# Design review: a minibinder for N-acetylmuramoyl-L-alanine amidase

Target, N-acetylmuramoyl-L-alanine amidase: MREATNYIVVHCSASPASAAHVDAKEIDRWHRKRGWLKIGYHFVITRDAVLQKGRDLDAPGAHVQGHNHEAIGICLVGGTKDDWKTPEDNFTHRQLALLHVILKELRSFYPKANIVGHWELDPKKACPVFDIRKYLADRPELAPVS

Starting binder: MTKEERKKYLEEKGIDIKELKEKLKKNKKKGKPYIEKKDGFLRFVMTIESAEKFEEAPLLFLSQ

Predicted structure:
């Protein structure tokens, strides 16, 4: 069981907008190939705005080194150009709208958790590529309850 | 928040979890939020237009 929920961390899959096959099953395959037991995220939001469950919500993730025992991970599929390397903010309006719904409901369960982008806990990362701070500033109801 | 505490939270909001699961399974053909298991993964499918009008569905999914 996760010891705490201090963070809700937003990630991208680092895949192109054109890669329609990327979903929780594909990411699970990538992560198992790296040696993980299963997909490291708790939730995935696909290119066509389908919410998929990954790890059990109460389980520790495998998505942010040093914080997996205290963090829920949400992965939006996308984030690169067709080279699978160059960052590109290519998330759809529907993906971002579904993320808002998910975060609002998670806030109900975790009123004090900090919603952050992966880069805020691992500065080497561009993940999730889109401007998460502006996204959150535009949605004040997602702010933690003090 | 544990799984049991999340279940209690939904029940305190007046949500019948079992009934809602059955409703969401039946919604697939109606353009409403629905659930299904596919390829070993639980899926929740909705349009943004319906998401805020059927807020019990995201609550259920995120409680599991």
């Amino acid at each position: 069981m996760r010891e705490a929920t201090n963070y809700i961390v937003v990630h991208c899959s680092a895949s192109p907008a054109s890669a329609a096959h990327v979903d929780a099953k594909e990411i699970d395959r990538w992560h198992r190939k790296r040696g993980w037991l299963k997909i490291g995220y708790h939730f995935v939001i696909t290119r066509d705005a389908v919410l998929q469950k990954g790890r059990d919500l109460d389980a520790p993730g495998a998505h942010v080194q040093g914080h997996n025992h205290e963090a829920i991970g949400i992965c939006l599929v996308g984030g690169t150009k067709d080279d699978w390397k160059t960052p590109e903010d290519n998330f759809t309006h529907r993906q971002l709208a579904l993320l808002h719904v998910i975060l609002k409901e998670l806030r109900s369960f975790y009123p004090k958790a900090n919603i952050v982008g992966h880069w805020e806990l691992d500065p080497k990362k561009a993940c999730p590529v889109f401007d998460i701070r502006k996204y959150l500033a535009d949605r004040p109801e997602l702010a933690p309850v003090s | 928040m544990t799984k049991e505490e999340r279940k209690k939270y939904l029940e305190e909001k007046g949500i019948d979890i079992k009934e809602l699961k059955e409703k969401l399974k039946k919604n697939k053909k109606k353009g409403k939020p629905y659930i299904e298991k596919k390829d070993g993964f639980l899926r929740f499918v909705m349009t943004i237009e319906s998401a805020e009008k059927f807020e019990e569905a995201p609550l259920l999914f995120l409680s599991q």

All structures and binding effects described here are predicted by computation, not measured in a laboratory.

## 1. F44N, A51G, L62A

If F44N, A51G and L62A are engineered into this binder, the target is predicted to find it a far looser partner. In the parent, Phe44 pairs its backbone with target Leu51, Ala51 grazes target Val101, and Leu62 nestles among target Phe43, Ile102, Glu105 and Leu106. The variant has no reliable pose, plausibly because it sheds so much hydrophobic surface.

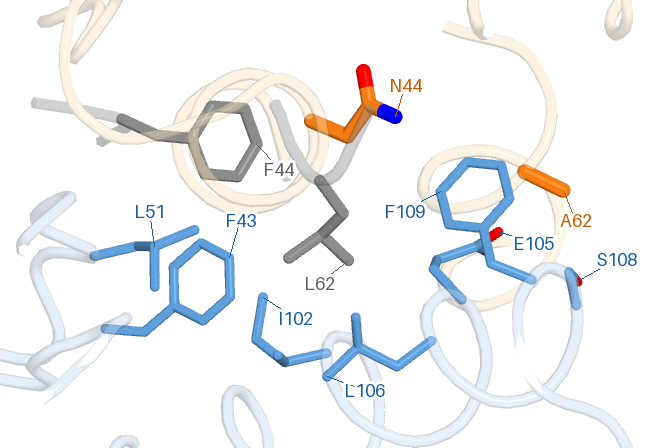
L62A and F44N on the parent's pose near target Phe43, Leu51 and Leu106, with old side chains gray, new ones orange and target residues blue. The close-ups each come from a single predicted structure, whose polar contacts are dashed; the discussion ignores those that don't recur across predictions.

## 2. R43Q

Judged against the parent, R43Q confers improved predicted binding. On the binder's second strand, Arg43 rests against target Val50. Gln43 keeps that contact and adds a hydrogen bond to target Gln52, a natural pairing of amides that may explain the gain. The variant becomes the parent.

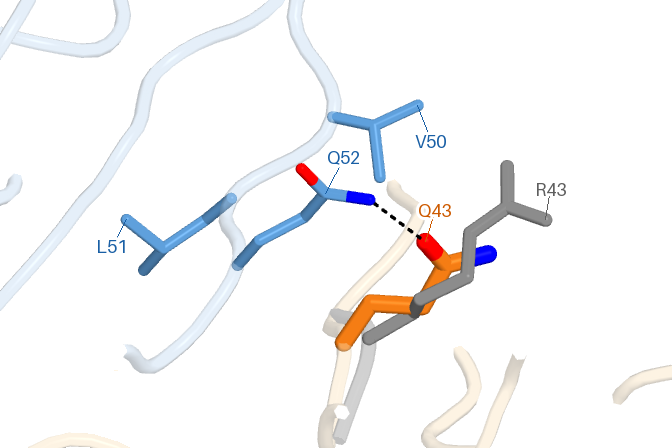
R43Q beside target Val50, Leu51 and Gln52.

## 3. M1S, F41Q, E55Y, F61S

Provided M1S, F41Q, E55Y and F61S are present, the binder's modelled hold loosens sharply. Three nonpolar side chains turn polar: Met1 on target Phe109, Phe41 on target Ala24, Lys25 and Asp28, and Phe61 on target Phe43, Leu51 and Lys53. Binder Glu55, which bridges to target Lys104, also goes. No credible pose emerges, and no single edit can be blamed.

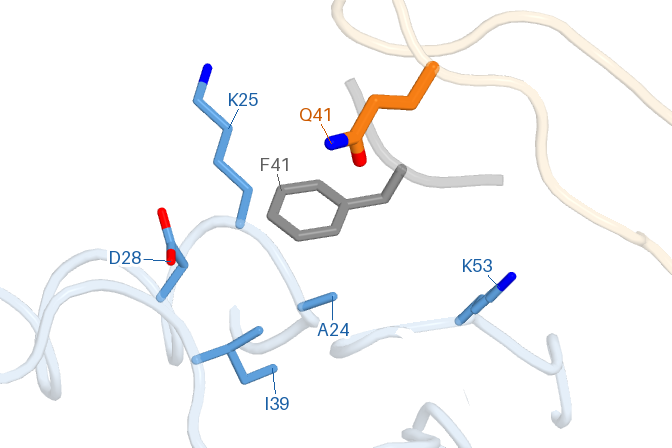
F41Q on the parent's pose, near target Ala24, Lys25 and Asp28.

## 4. E55D

When it comes to E55D, predicted binding stays about where it was. Glu55, on the binder's third helix, forms a salt bridge with target Lys104 but lies near the like-charged Glu105. The shorter Asp55 loses the bridge and keeps the repulsion, suggesting that the bridge contributes little. The parent keeps Glu55.

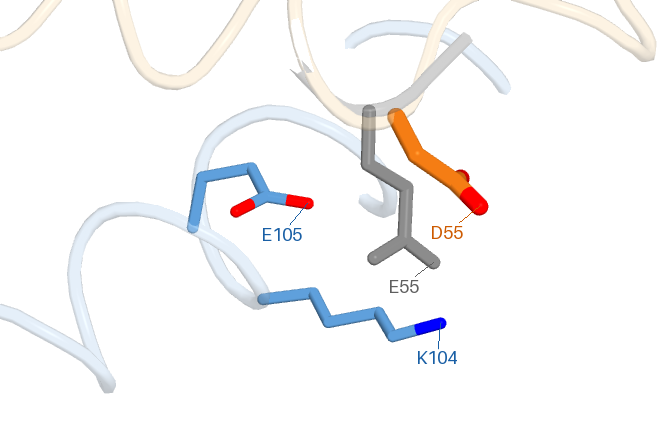
E55D beside target Lys104 and Glu105.

## 5. L10Q, L42F, P58D, L62F

Together, L10Q, L42F, P58D and L62F are expected to weaken the complex greatly. Binder Gln10 gives up target Phe109, binder Asp58 gives up Val101 and Glu105, and binder Phe42 loses the backbone pairing with Lys53. The pose shifts, with Phe62 lying against target Phe43, Lys53 and Leu57. Extra bulk and a new acid near Glu105 may both contribute. The edits are dropped.

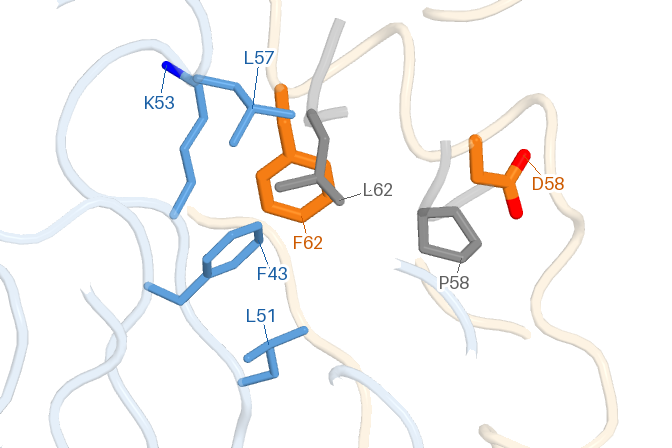
L62F and P58D, with the old binder laid onto the new pose, and target Phe43, Leu51, Lys53 and Leu57.

## 6. F41I, A51P, L59E, F61W

With F41I, A51P, L59E and F61W built in, the target should find the binder a far looser partner, and the model settles on no dependable pose. Glu59 puts an acid where leucine covered target Glu105 and Phe109, and Pro51 may distort the binder's third helix. Both contacting phenylalanines also change shape, so the cause remains open.

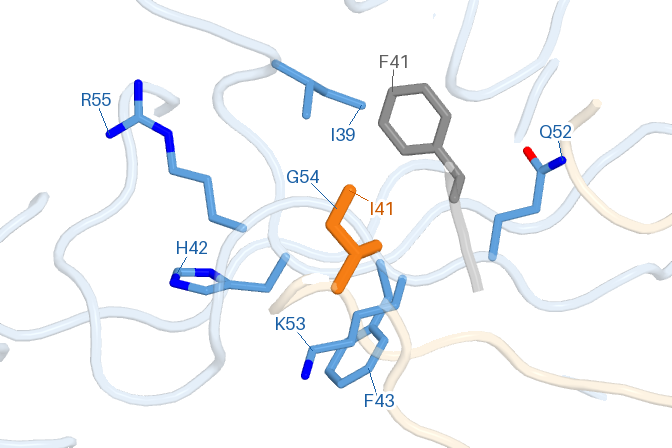
F41I on the parent's pose, with target Ile39, His42, Phe43 and Lys53.

## 7. K3R, R6Y, Q43I, F61A

Against the parent, K3R, R6Y, Q43I and F61A confer greatly diminished predicted binding. Binder Arg3 makes a salt bridge with target Asp58, but Tyr6 loses the old arginine's bridge to that residue and its hydrogen bond to Tyr110. Binder Ile43 cannot hydrogen-bond to target Gln52, Ala61 loses steady contact, and the pose moves. One new bridge apparently cannot repay these losses.

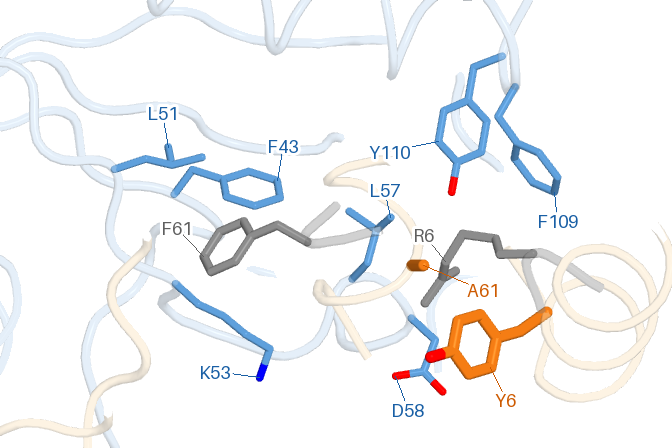
R6Y and F61A with target Phe43, Leu51, Asp58 and Tyr110.

## 8. T2D, R6A, D39Q, L62V

With T2D, R6A, D39Q and L62V present, the predicted hold slackens severely, leaving no trustworthy pose. The binder loses the side chains that bridge to target Asp58 (Arg6) and Lys25 (Asp39), while Asp2 adds an acid near Asp58. Val62 may also be too short for leucine's pocket. These effects cannot be separated.

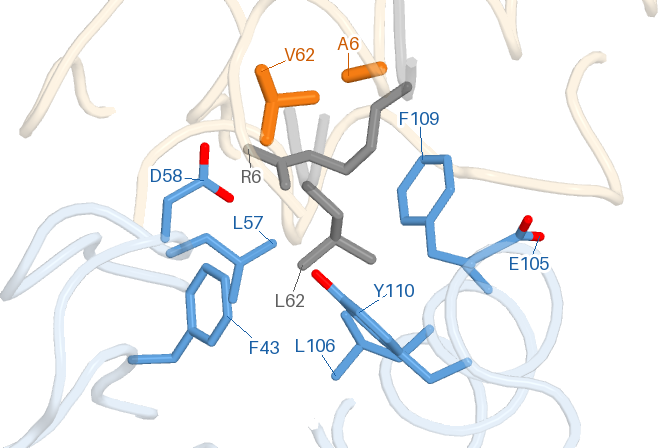
L62V and R6A on the parent's pose, near target Phe43, Asp58, Leu106 and Tyr110.

## 9. R6L

As for R6L, predicted binding gets worse. From the binder's first helix, Arg6 lies along target Leu57 and Phe109, bridges to Asp58 and hydrogen-bonds to Tyr110. Leu6 retains only Phe109, which binder Leu10 no longer touches. This lone edit suggests that arginine's reach and charged tip both matter, so Arg6 stays.

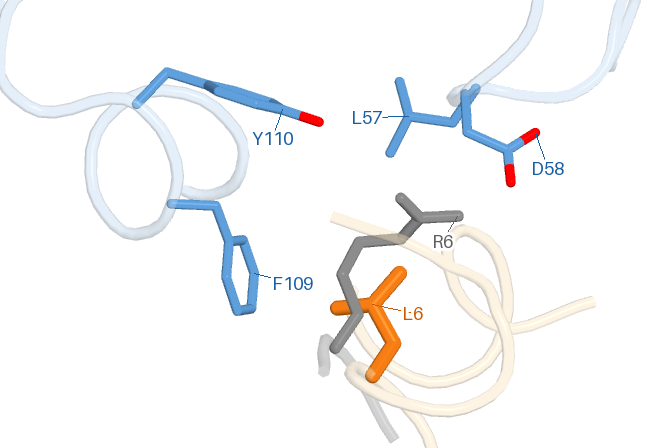
R6L among target Leu57, Asp58, Phe109 and Tyr110.

## 10. K21E, L42D, P58V

The combination of K21E, L42D and P58V is expected to strengthen the complex. Binder Val58 keeps proline's contacts with target Val101 and Glu105 and also reaches Ile102. Binder Asp42 preserves the backbone pairing with target Lys53 and now rests against it, while position 21 makes no lasting contact either way. Fuller hydrophobic packing is a plausible cause, though untested alone. All three edits carry forward.

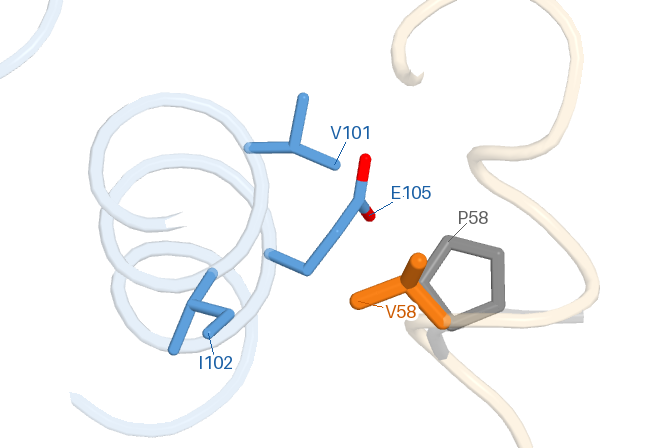
P58V against target Val101, Ile102 and Glu105.

## 11. M1L, D39F, L62R, S63K

If M1L, D39F, L62R and S63K are introduced, the target is predicted to find a much looser partner, with no convincing pose. Binder Arg62 brings charge to a largely hydrophobic pocket, probably at a high cost. Phe39 also forfeits the bridge to target Lys25, and positions 1 and 63 both border target Phe109.

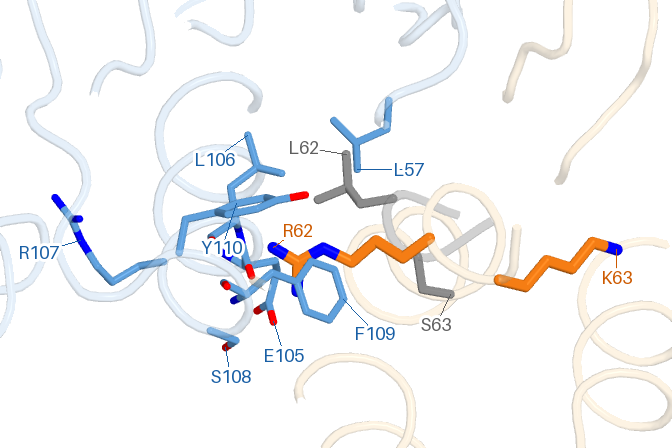
L62R and S63K on the parent's pose, near target Glu105, Leu106 and Phe109.

## 12. M46P

Compared with the parent, M46P confers improved computed binding. In the loop after the binder's second strand, Met46 touches target Leu98, whereas Pro46 touches Ala49. Binder Phe54 takes over from Ala51 on target Val101. These exchanges do not clearly explain the gain, though proline may stiffen the loop in a useful shape. Pro46 joins the parent.

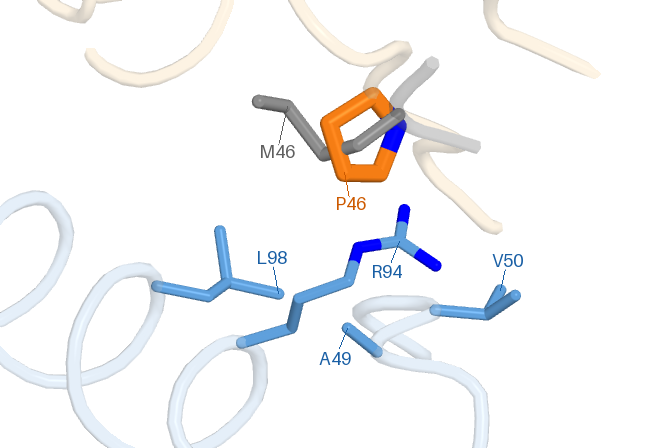
M46P with target Ala49, Val50, Arg94 and Leu98.

## 13. R6V, D42Y, F44Q, L59A

Provided R6V, D42Y, F44Q and L59A are present, the expected hold loosens greatly. Binder Val6 loses target Leu57 and Asp58, and Ala59 leaves Phe109 and only brushes Glu105. Binder Tyr42 and Gln44 keep their backbone bonds to target Lys53 and Leu51 but lose the packing there. Strand pairing alone seems insufficient, and the parent stands.

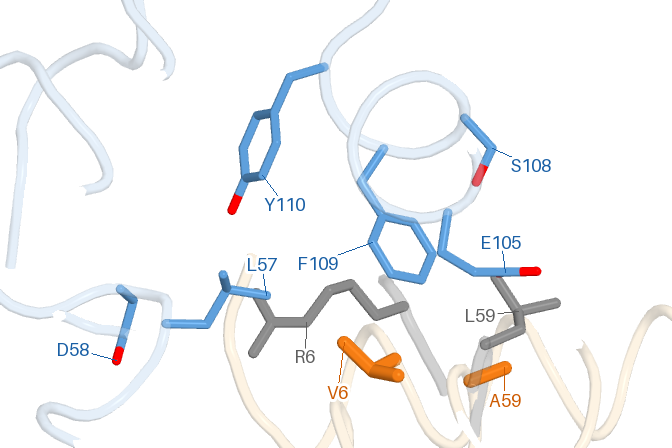
R6V and L59A near target Leu57, Asp58, Glu105 and Phe109.

## 14. F44M, L59M, L62F

When it comes to F44M, L59M and L62F, modelled binding gets far worse. Binder Met44 preserves the contacts with target Leu51, but Met59 loses Phe109, and Phe62 trades Ile102 for Phe109. All three remain hydrophobic, which suggests that shape matters as well. None is kept.

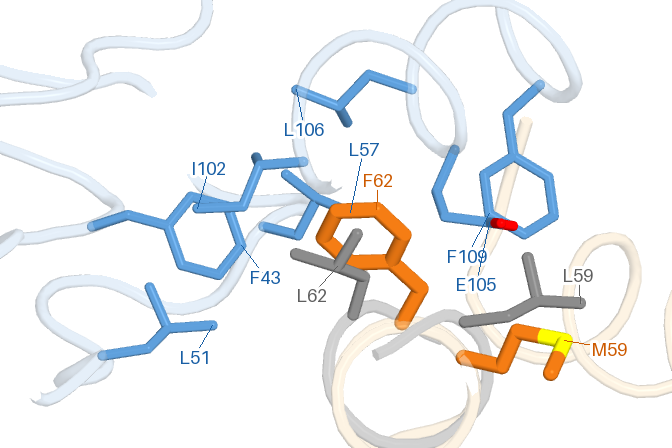
L62F and L59M near target Phe43, Ile102, Leu106 and Phe109.

## 15. E52K, F54I, S63A, Q64L

The set E52K, F54I, S63A and Q64L is expected to strengthen the complex. Binder Ile54 still touches target Val101 and Ala63 still touches Phe109, while Leu64 only skims Lys53 and Lys52 makes no steady contact. Elsewhere, binder Met1 and Thr47 gain backbone hydrogen bonds to target Tyr110 and Arg94. The edited residues' own contacts do not explain the improvement. All four carry forward.

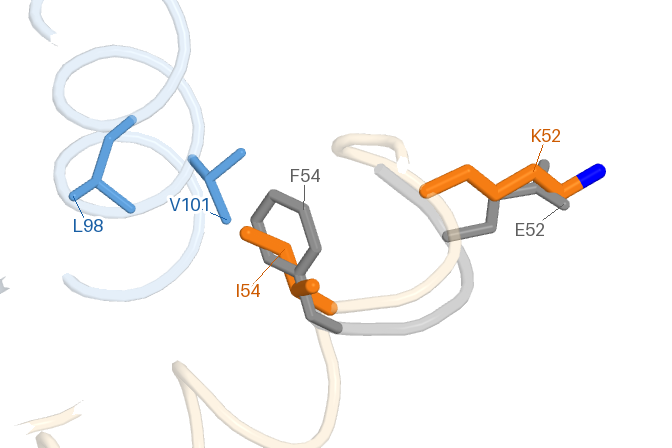
F54I and E52K with target Leu98 and Val101.

## 16. D42V

If D42V is engineered in, the target is predicted to find an essentially unchanged partner. Binder Val42 no longer rests against target Lys53 but keeps the backbone hydrogen bond, so the acidic side chain appears dispensable. The parent keeps Asp42.

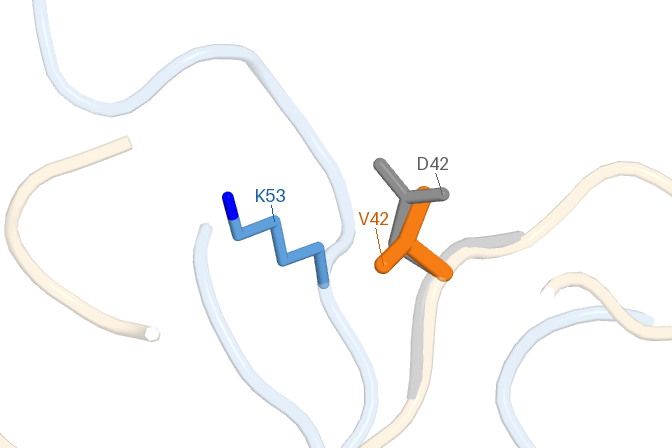
D42V beside target Lys53.

## The resulting design

The best design comes from step 15 and carries K21E, L42D, R43Q, M46P, E52K, F54I, P58V, S63A and Q64L. It is predicted to bind far better than the starting binder, with a confidently modelled interface.

Final binder: MTKEERKKYLEEKGIDIKELEEKLKKNKKKGKPYIEKKDGFDQFVPTIESAKKIEEAVLLFLAL

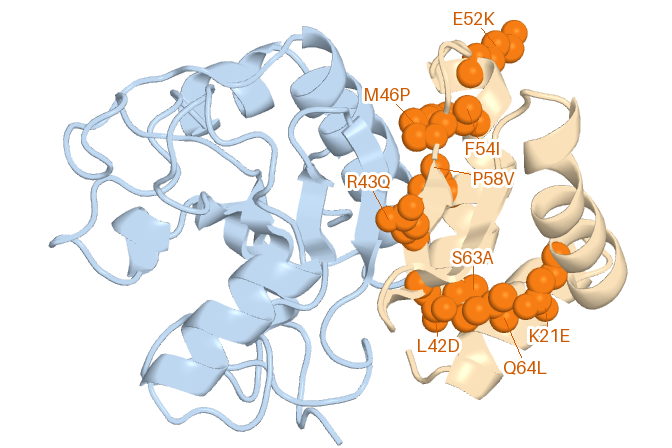
The whole final complex, with the target pale blue, the binder pale orange and side chains that differ from the start as orange spheres.

## What this target wants

The predictions favor a binder strand whose residues 42 and 44 pair through their backbones with target Lys53 and Leu51. Binder position 42 accepts aspartate or valine, while 43 benefits from glutamine facing target Gln52 and loop position 46 from proline. On the first helix, they favor Arg6, which spans target Leu57, Asp58, Phe109 and Tyr110.

They also favor well-fitted nonpolar side chains against the target helix running from Val101 to Phe109: Val58, Leu59 and especially Leu62 on the binder, with Leu10 on target Phe109 and Phe41 and Phe61 covering neighboring patches. This evidence is less direct, since these positions change only alongside others. Still, every variant that replaces Leu62, whether with a smaller, larger or charged residue, is predicted to bind far worse. The changes to avoid are removing Arg6, making these packing residues polar, and assuming that one hydrophobic shape can stand in for another.